The target was a bacterial plasmid stabilization system protein, or possibly one domain of it.

Target sequence: MKLLVDPEALVEARNAAFYEDSQPGLGKAFLASVEVATEEIVRHPLMWRRIKGRFRRYLIPRFPYGLIYAIHENTIYVAAVMHLKRKPGYWIARTRRSLS

Starting antibody Fv, with each chain numbered sequentially: VH: EVQLVESGGGLVQPGGSLRLSCAASGLTVSDYFMRWVRQAPGKGLEWVSLINSRGYIYYADSVKGRFIISRHNSKNILYLQMNSLRAEDTAVYFCARSDLLGGIDVWGQGTAVTVSA VL: DIQLTQSPSFLSASVGDRVTITCRASQGVDDALAWYQQKPGRAPKLLIYAADNLESGVPSRFSGSGSGTVFTLTISSLQPEDFATYYCQQSLSIPSTFGQGTKLEIK

Predicted starting complex, target first:
Amino acid sequence: MKLLVDPEALVEARNAAFYEDSQPGLGKAFLASVEVATEEIVRHPLMWRRIKGRFRRYLIPRFPYGLIYAIHENTIYVAAVMHLKRKPGYWIARTRRSLS
Amino acid sequence: EVQLVESGGGLVQPGGSLRLSCAASGLTVSDYFMRWVRQAPGKGLEWVSLINSRGYIYYADSVKGRFIISRHNSKNILYLQMNSLRAEDTAVYFCARSDLLGGIDVWGQGTAVTVSA
Amino acid sequence: DIQLTQSPSFLSASVGDRVTITCRASQGVDDALAWYQQKPGRAPKLLIYAADNLESGVPSRFSGSGSGTVFTLTISSLQPEDFATYYCQQSLSIPSTFGQGTKLEIK
Repeated sequence: MKLLVDPEALVEARNAAFYEDSQPGLGKAFLASVEVATEEIVRHPLMWRRIKGRFRRYLIPRFPYGLIYAIHENTIYVAAVMHLKRKPGYWIARTRRSLS
Repeated sequence: EVQLVESGGGLVQPGGSLRLSCAASGLTVSDYFMRWVRQAPGKGLEWVSLINSRGYIYYADSVKGRFIISRHNSKNILYLQMNSLRAEDTAVYFCARSDLLGGIDVWGQGTAVTVSA
Repeated sequence: DIQLTQSPSFLSASVGDRVTITCRASQGVDDALAWYQQKPGRAPKLLIYAADNLESGVPSRFSGSGSGTVFTLTISSLQPEDFATYYCQQSLSIPSTFGQGTKLEIK
């Protein structure tokens, strides 16, 4: 399967890393954990539980964030890097737009 | 507004070749999951081929090695090159798009392909 | 490949009736299930996407439900223009298979 990351999910990852980097090294550790998470999702796309419709959540270890993703026609779409205190579903609007 | 128009269908003998074209207006073909779906006379819908927004290409097993999907981004045209045609390829061929997680919301009118001796 | 089996294959009903068509997948497809209406000689028209979302411009008498392996399309009060063949389609994995269709006849 091939990975596609929503531009706003990339922004969320950068913002989370910047916030975590207020403690030395945590921003880099967070981004490394996001990379591991995407590799795990690509290897085992159906392993994590659905949280809303077709969307699944990979909980990032030791950080209060999850990767929100879905599977569509052999594509893994990462819709969000979501802080766990946010209400699920805000990313659904992202699926209704052009990818360019 | 948003429109897909197929052309290039016709009568062809078994073993022959045909190229279908799909001209798009009101959308950019490289932004969407673009596909061909066919329907044999009196039969259901059959998925044939997909080119996704990242340029990855997939085929149904029944057409692998014989059909080639492609797109010309500056002309905004989707193509289906059909080679080594067989009688079972006789169908109306639809060009269609979907967004990322939606259904197939835009369909062309279809172009008829008949493969017979 | 994920097979989709629709039931019934043929249905006859009167104007005003409530109609339910079922689509069963051979494997789980999350909510990646769409419903289409097709009239003779025309391209299919999207009715429902992501199991239960009504496409813009589709009458509210159409609704979808289900997740995983079993899905339904419901028409709450049949109208004369609803005579057509209905297809489900899964879009979780390639090939994005269609059901065999359900032909709906209106009395």

Every structure here, and every gain, loss or lack of change in binding, was computed rather than measured.

The first trial, heavy p.Tyr58Lys in CDR-H2, was predicted to weaken binding. The tyrosine had rested against target Asn74, whereas the lysine variant could not be docked reliably. A flexible, charged side chain may have been a poor substitute for the flat ring, and the starting design remained the running best.

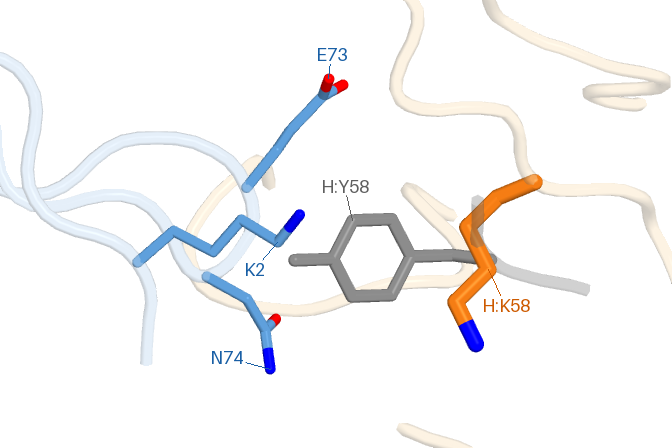
Heavy p.Tyr58Lys near target Lys2, Glu73 and Asn74, with the old side chain in gray, the new one in orange and target residues in blue. In every panel, a dashed line is a polar contact in that particular model; only those that persist from model to model count as bonds in the text.

Heavy p.Tyr56Asp, also in CDR-H2, was predicted to strengthen binding. The tyrosine had lain against target Lys2; aspartate kept that contact and added a salt bridge. Heavy Asn52 gained a hydrogen bond to target Thr75, and heavy Arg54 came up against Lys2 despite their like charges. Pairing the lysine with an acid probably outweighed that repulsion, and the mutation entered the running best.

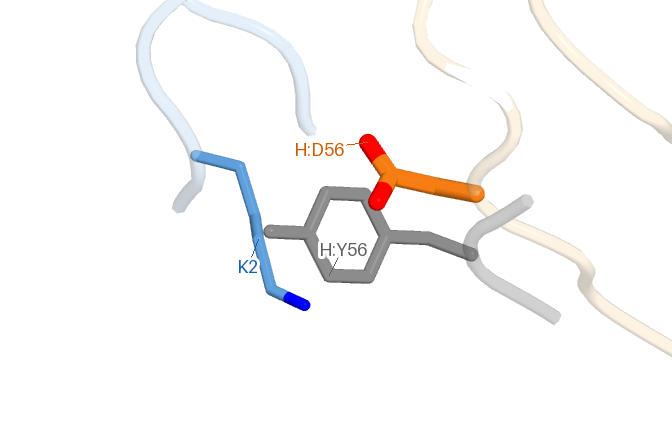
Heavy p.Tyr56Asp beside target Lys2.

Light p.Glu55Gln in CDR-L2 left predicted binding about the same. The glutamate had only grazed target Arg96, and glutamine made no consistent contact. Heavy Asp99 also lost touch with target Thr95 and Arg96. These contacts apparently contributed little, and the mutation was not kept.

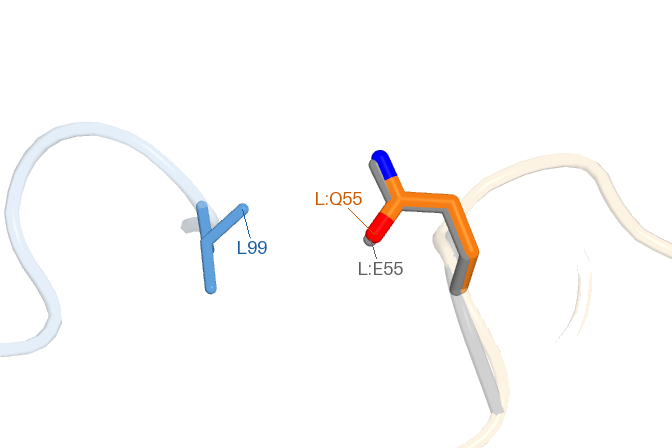
Light p.Glu55Gln and target Leu99, with the old binder overlaid on the new pose.

With heavy p.Ser98Arg in CDR-H3, predicted binding weakened. The serine had sat just within reach of target His72 and Glu73, and the arginine variant had no dependable pose. Although arginine could in principle pair with Glu73, there may have been no room for it. Serine stayed.

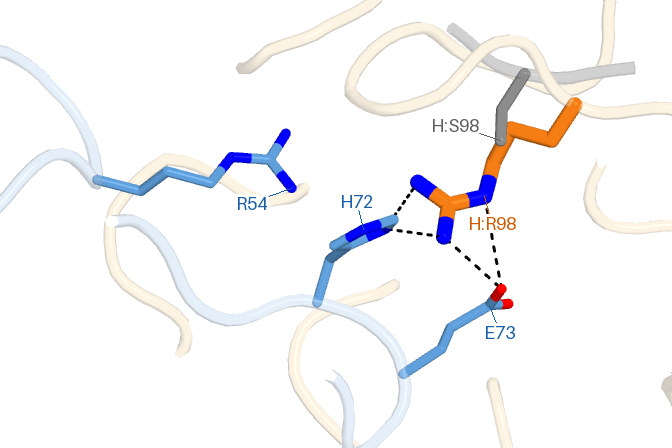
Heavy p.Ser98Arg with target Arg54, His72 and Glu73.

Light p.Ile94Arg in CDR-L3 was predicted to weaken binding. Isoleucine had packed against target Glu73 and Asn74 while its backbone hydrogen-bonded to Asn74. Arginine kept that bond and added one to the Glu73 backbone, but lost the packing. The pose shifted, separating heavy Leu50 from Glu73 and breaking the bond between heavy Asn52 and target Thr75. New contacts by heavy Tyr32 and Phe33 apparently did not compensate, and the mutation was dropped.

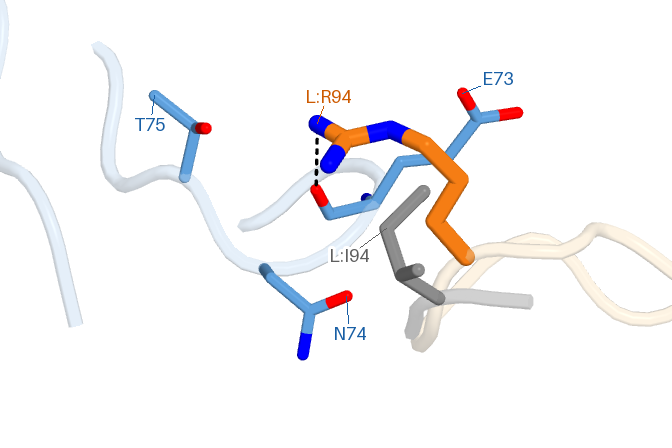
Light p.Ile94Arg with target Glu73, Asn74 and Thr75.

Weaker binding was predicted for heavy p.Leu100Ser in CDR-H3. Leucine had packed against target Tyr77 and Thr95, with a backbone-to-backbone hydrogen bond to the latter. Serine retained only the packing on Thr95, probably because it was too short to reach the tyrosine ring. The running best kept leucine.

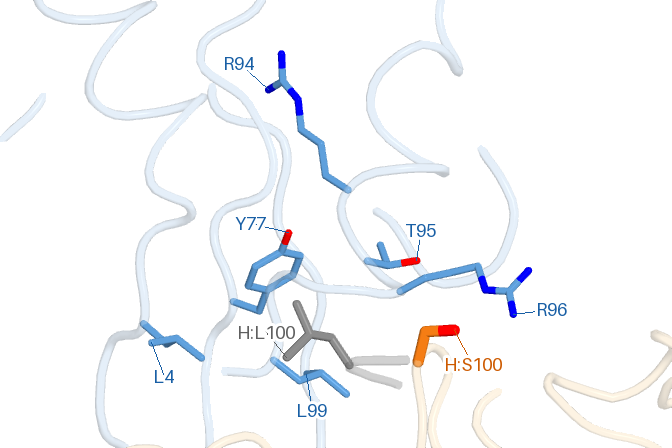
Heavy p.Leu100Ser among target Leu4, Tyr77, Arg94, Thr95, Arg96 and Leu99.

Light p.Ser93Lys in CDR-L3 made no appreciable difference to predicted binding. Serine had brushed target Glu73 and Asn74, while lysine brushed only Asn74 and formed no salt bridge with the glutamate. The side chain seemed peripheral to the interface, and the mutation was set aside.

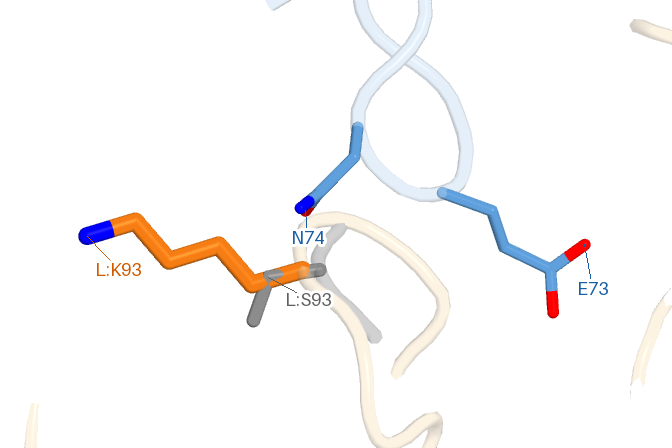
Light p.Ser93Lys near target Glu73 and Asn74.

Heavy p.Arg35Leu in CDR-H1 was predicted to weaken binding greatly. Arginine had formed a salt bridge with target Glu73, and with leucine the complex could not be modelled confidently. Removing the glutamate's positive partner was the likely cause, and arginine was retained.

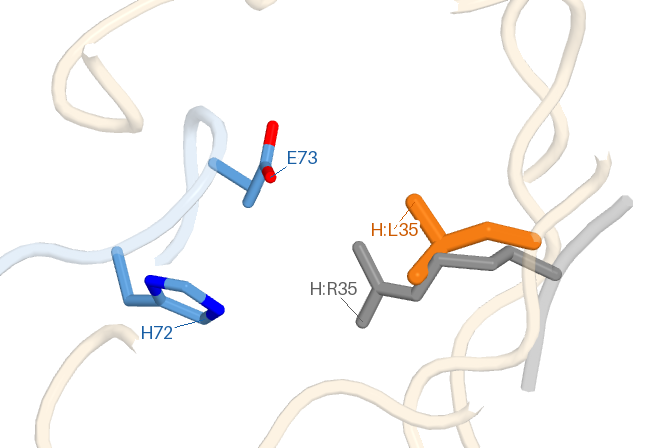
Heavy p.Arg35Leu with target His72 and Glu73.

For light p.Ile94Glu, the prediction was much weaker binding. In place of isoleucine's fit against target Glu73 and Asn74, no reliable pose emerged. Together with the arginine result, this suggested a preference for compact nonpolar packing here, with an acid perhaps also repelled by Glu73. The mutation was discarded.

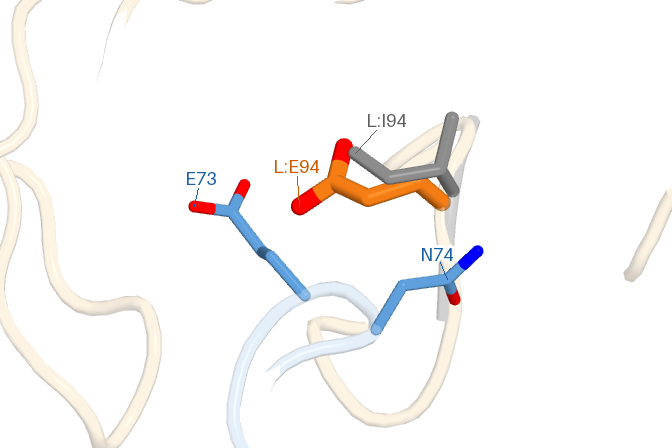
Light p.Ile94Glu near target Glu73 and Asn74, with the variant overlaid on the earlier design's pose.

Heavy p.Arg35Ile was predicted to weaken binding. The salt bridge to target Glu73 disappeared, and isoleucine made no lasting contact. Among other rearrangements, heavy Ser98 gained a hydrogen bond to target His72, while heavy Leu101 lost its backbone bond to target Arg54. Neither nonpolar replacement could supply arginine's charge, which probably explained both losses. The running best was unchanged.

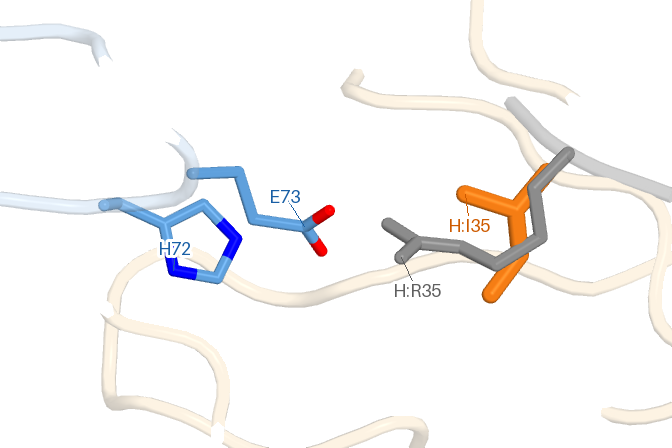
Heavy p.Arg35Ile with target His72 and Glu73.

Predicted binding weakened with heavy p.Leu50Val in CDR-H2. Leucine had packed against target Glu73, which the shorter valine scarcely reached. This suggested that the glutamate needed close packing as well as a counter-charge, and leucine stayed.

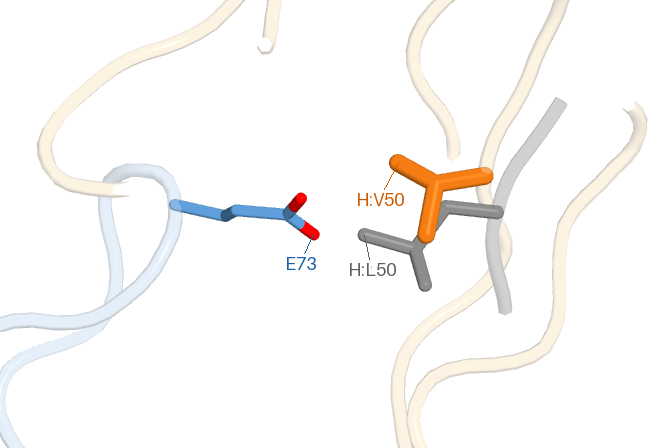
Heavy p.Leu50Val beside target Glu73.

Heavy p.Tyr58Gln was predicted to weaken binding sharply. As with lysine, replacing the ring that lay against target Asn74 left no trustworthy pose. Since a charged and a neutral replacement both fared worse, loss of the aromatic surface was the likelier cause, though the contacts did not explain why glutamine cost more. Tyrosine was kept.

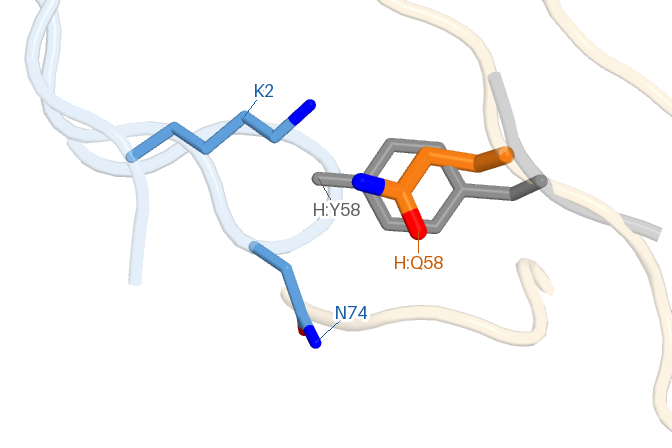
Heavy p.Tyr58Gln with target Lys2 and Asn74.

Heavy p.Asp31Leu in CDR-H1 had essentially no effect on predicted binding. Aspartate had made no stable contact, and leucine only skimmed target Leu99. So glancing a nonpolar contact probably buried too little surface to matter, and the mutation was not carried forward.

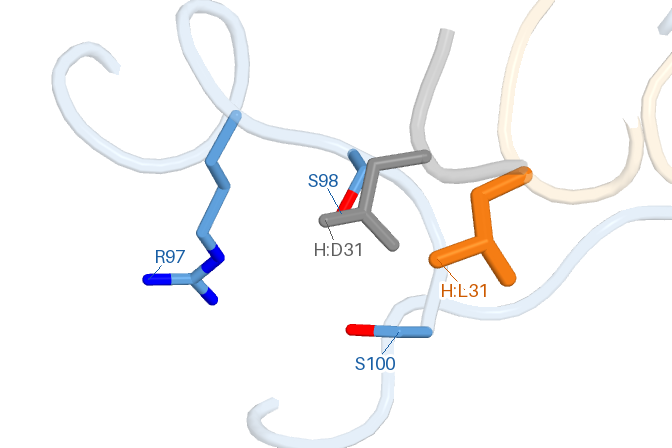
Heavy p.Asp31Leu near target Arg97, Ser98 and Ser100.

Stronger binding was predicted for light p.Ala50Ser in CDR-L2. Alanine and serine alike made only marginal contact with target Arg54. Elsewhere, light Ser67 in the framework gained a hydrogen bond to target Arg50, while light Asp31 lost its salt bridge to Arg54 and heavy Asp99 left target Thr95. A small polar group may have suited this arginine-rich patch, but the contacts did not clearly explain the gain. The mutation joined heavy p.Tyr56Asp in the running best.

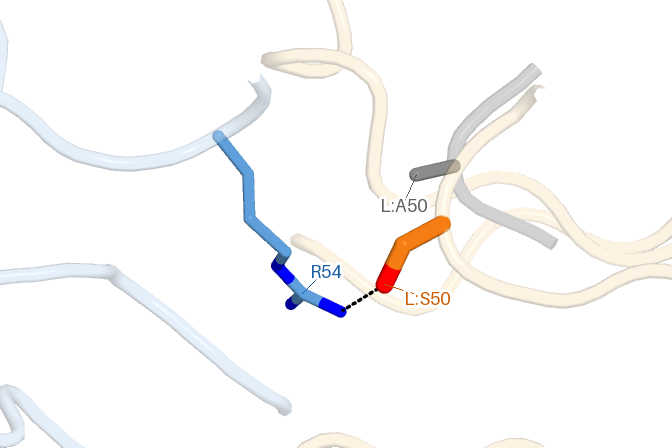
Light p.Ala50Ser beside target Arg54.

Heavy p.Leu100Gln left predicted binding roughly level. In the current running best, leucine packed against target Leu4 and Tyr77 and made a backbone hydrogen bond to target His72. Glutamine gave up Leu4 but preserved the other contacts. Set beside the serine result, this suggested that reaching Tyr77 mattered more than being strictly nonpolar. Leucine remained in place.

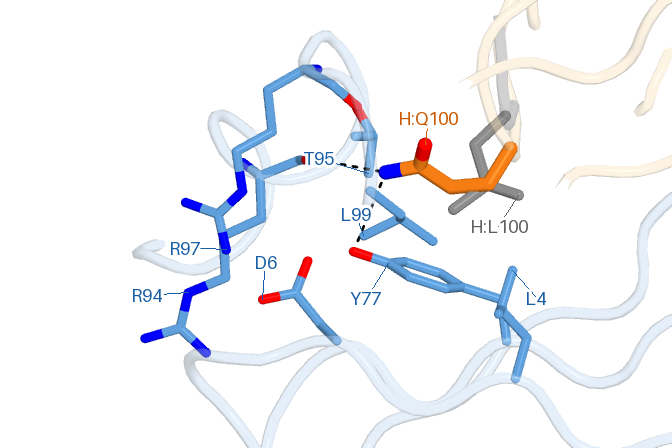
Heavy p.Leu100Gln among target Leu4, Asp6, Tyr77, Arg94, Thr95, Arg97 and Leu99.

Heavy p.Asn52Leu in CDR-H2 was predicted to weaken binding. Asparagine had by then only lightly touched target Thr75, and leucine grazed both Thr75 and Glu73. On the light chain, Ser67 lost its hydrogen bond to target Arg50, Ser91 its packing on Glu73, and Ile94 its backbone bond to target Asn74. Leucine may have disturbed how the antibody seated on the Glu73 loop, and it was not kept.

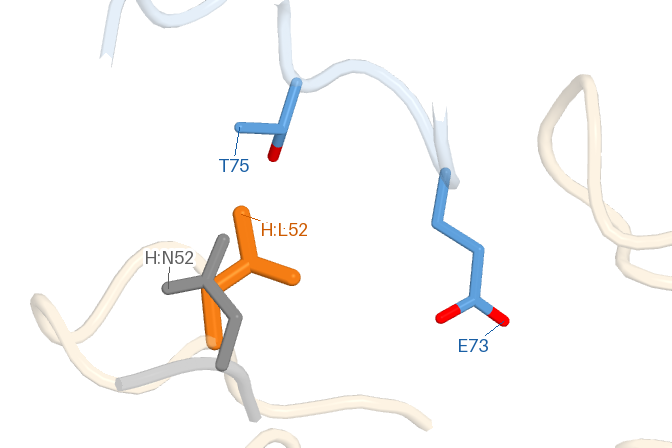
Heavy p.Asn52Leu with target Glu73 and Thr75.

Heavy p.Phe33Gly in CDR-H1 was predicted to strengthen binding. The ring had packed against target His72, and glycine made no steady contact. However, heavy Ser53 gained a hydrogen bond to the backbone of target Leu99, and heavy Arg54 gained one to target Thr75 while escaping its like-charge approach to target Lys2. Removing the bulky ring may have let CDR-H2 settle more favorably. This variant became the running best.

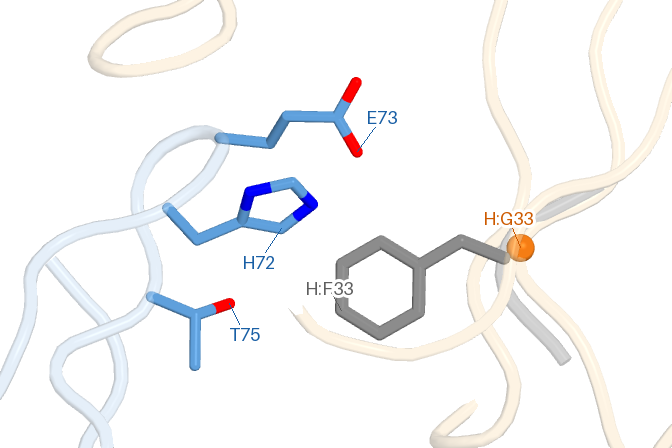
Heavy p.Phe33Gly with target His72, Glu73 and Thr75.

The best design overall therefore carried heavy p.Tyr56Asp, heavy p.Phe33Gly and light p.Ala50Ser. It was predicted to bind far more strongly than the starting design, although its interface was modelled with only moderate confidence. In this model, light Ser50 hydrogen-bonded to target Arg54.

Final sequence: VH: EVQLVESGGGLVQPGGSLRLSCAASGLTVSDYGMRWVRQAPGKGLEWVSLINSRGDIYYADSVKGRFIISRHNSKNILYLQMNSLRAEDTAVYFCARSDLLGGIDVWGQGTAVTVSA VL: DIQLTQSPSFLSASVGDRVTITCRASQGVDDALAWYQQKPGRAPKLLIYSADNLESGVPSRFSGSGSGTVFTLTISSLQPEDFATYYCQQSLSIPSTFGQGTKLEIK

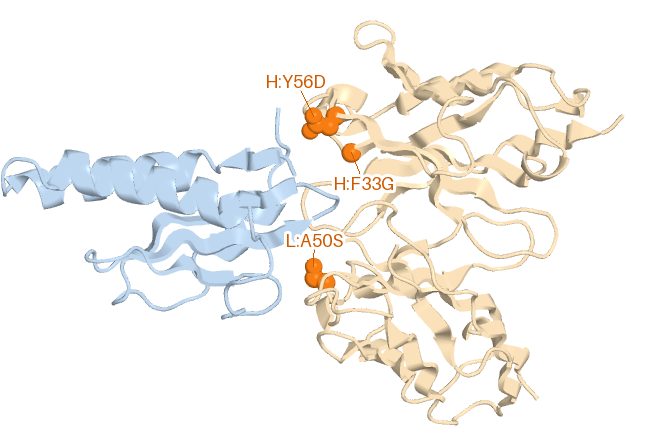
The whole final complex, with the target in pale blue, the binder in pale orange and side chains that differ from the start as orange spheres.

Above all, the predictions favored a close fit around the target's Glu73 and Asn74. Glu73 called for a positive partner at heavy Arg35, a nonpolar side chain with the reach of heavy Leu50, and hydrogen bonds from light Ser96 and the backbones of light Ser91 and Leu92. Asn74 was best served by an aromatic ring at heavy Tyr58 and a branched nonpolar residue at light Ile94.

Around that center, the models favored acids opposite the target's basic residues. Heavy Asp56 paired with target Lys2, and, though not mutated, light Asp30 and Asp31 engaged the target's Arg50 patch while heavy Asp99 paired with target Arg96. Heavy Leu100 and Leu101 covered the surface around target Tyr77, where heavy position 100 seemed to need sufficient length. Small residues were preferred at heavy 33 (glycine) and light 50 (serine).

The changes to avoid, on these predictions, were removing the charge of heavy Arg35 or the ring of heavy Tyr58, putting a charge at light 94, shortening heavy Leu50, trimming heavy Leu100 to serine, and introducing arginine at heavy 98 or leucine at heavy 52. The substitutions tried at heavy 31, light 55 and light 93, on the fringe of the interface, offered no predicted benefit.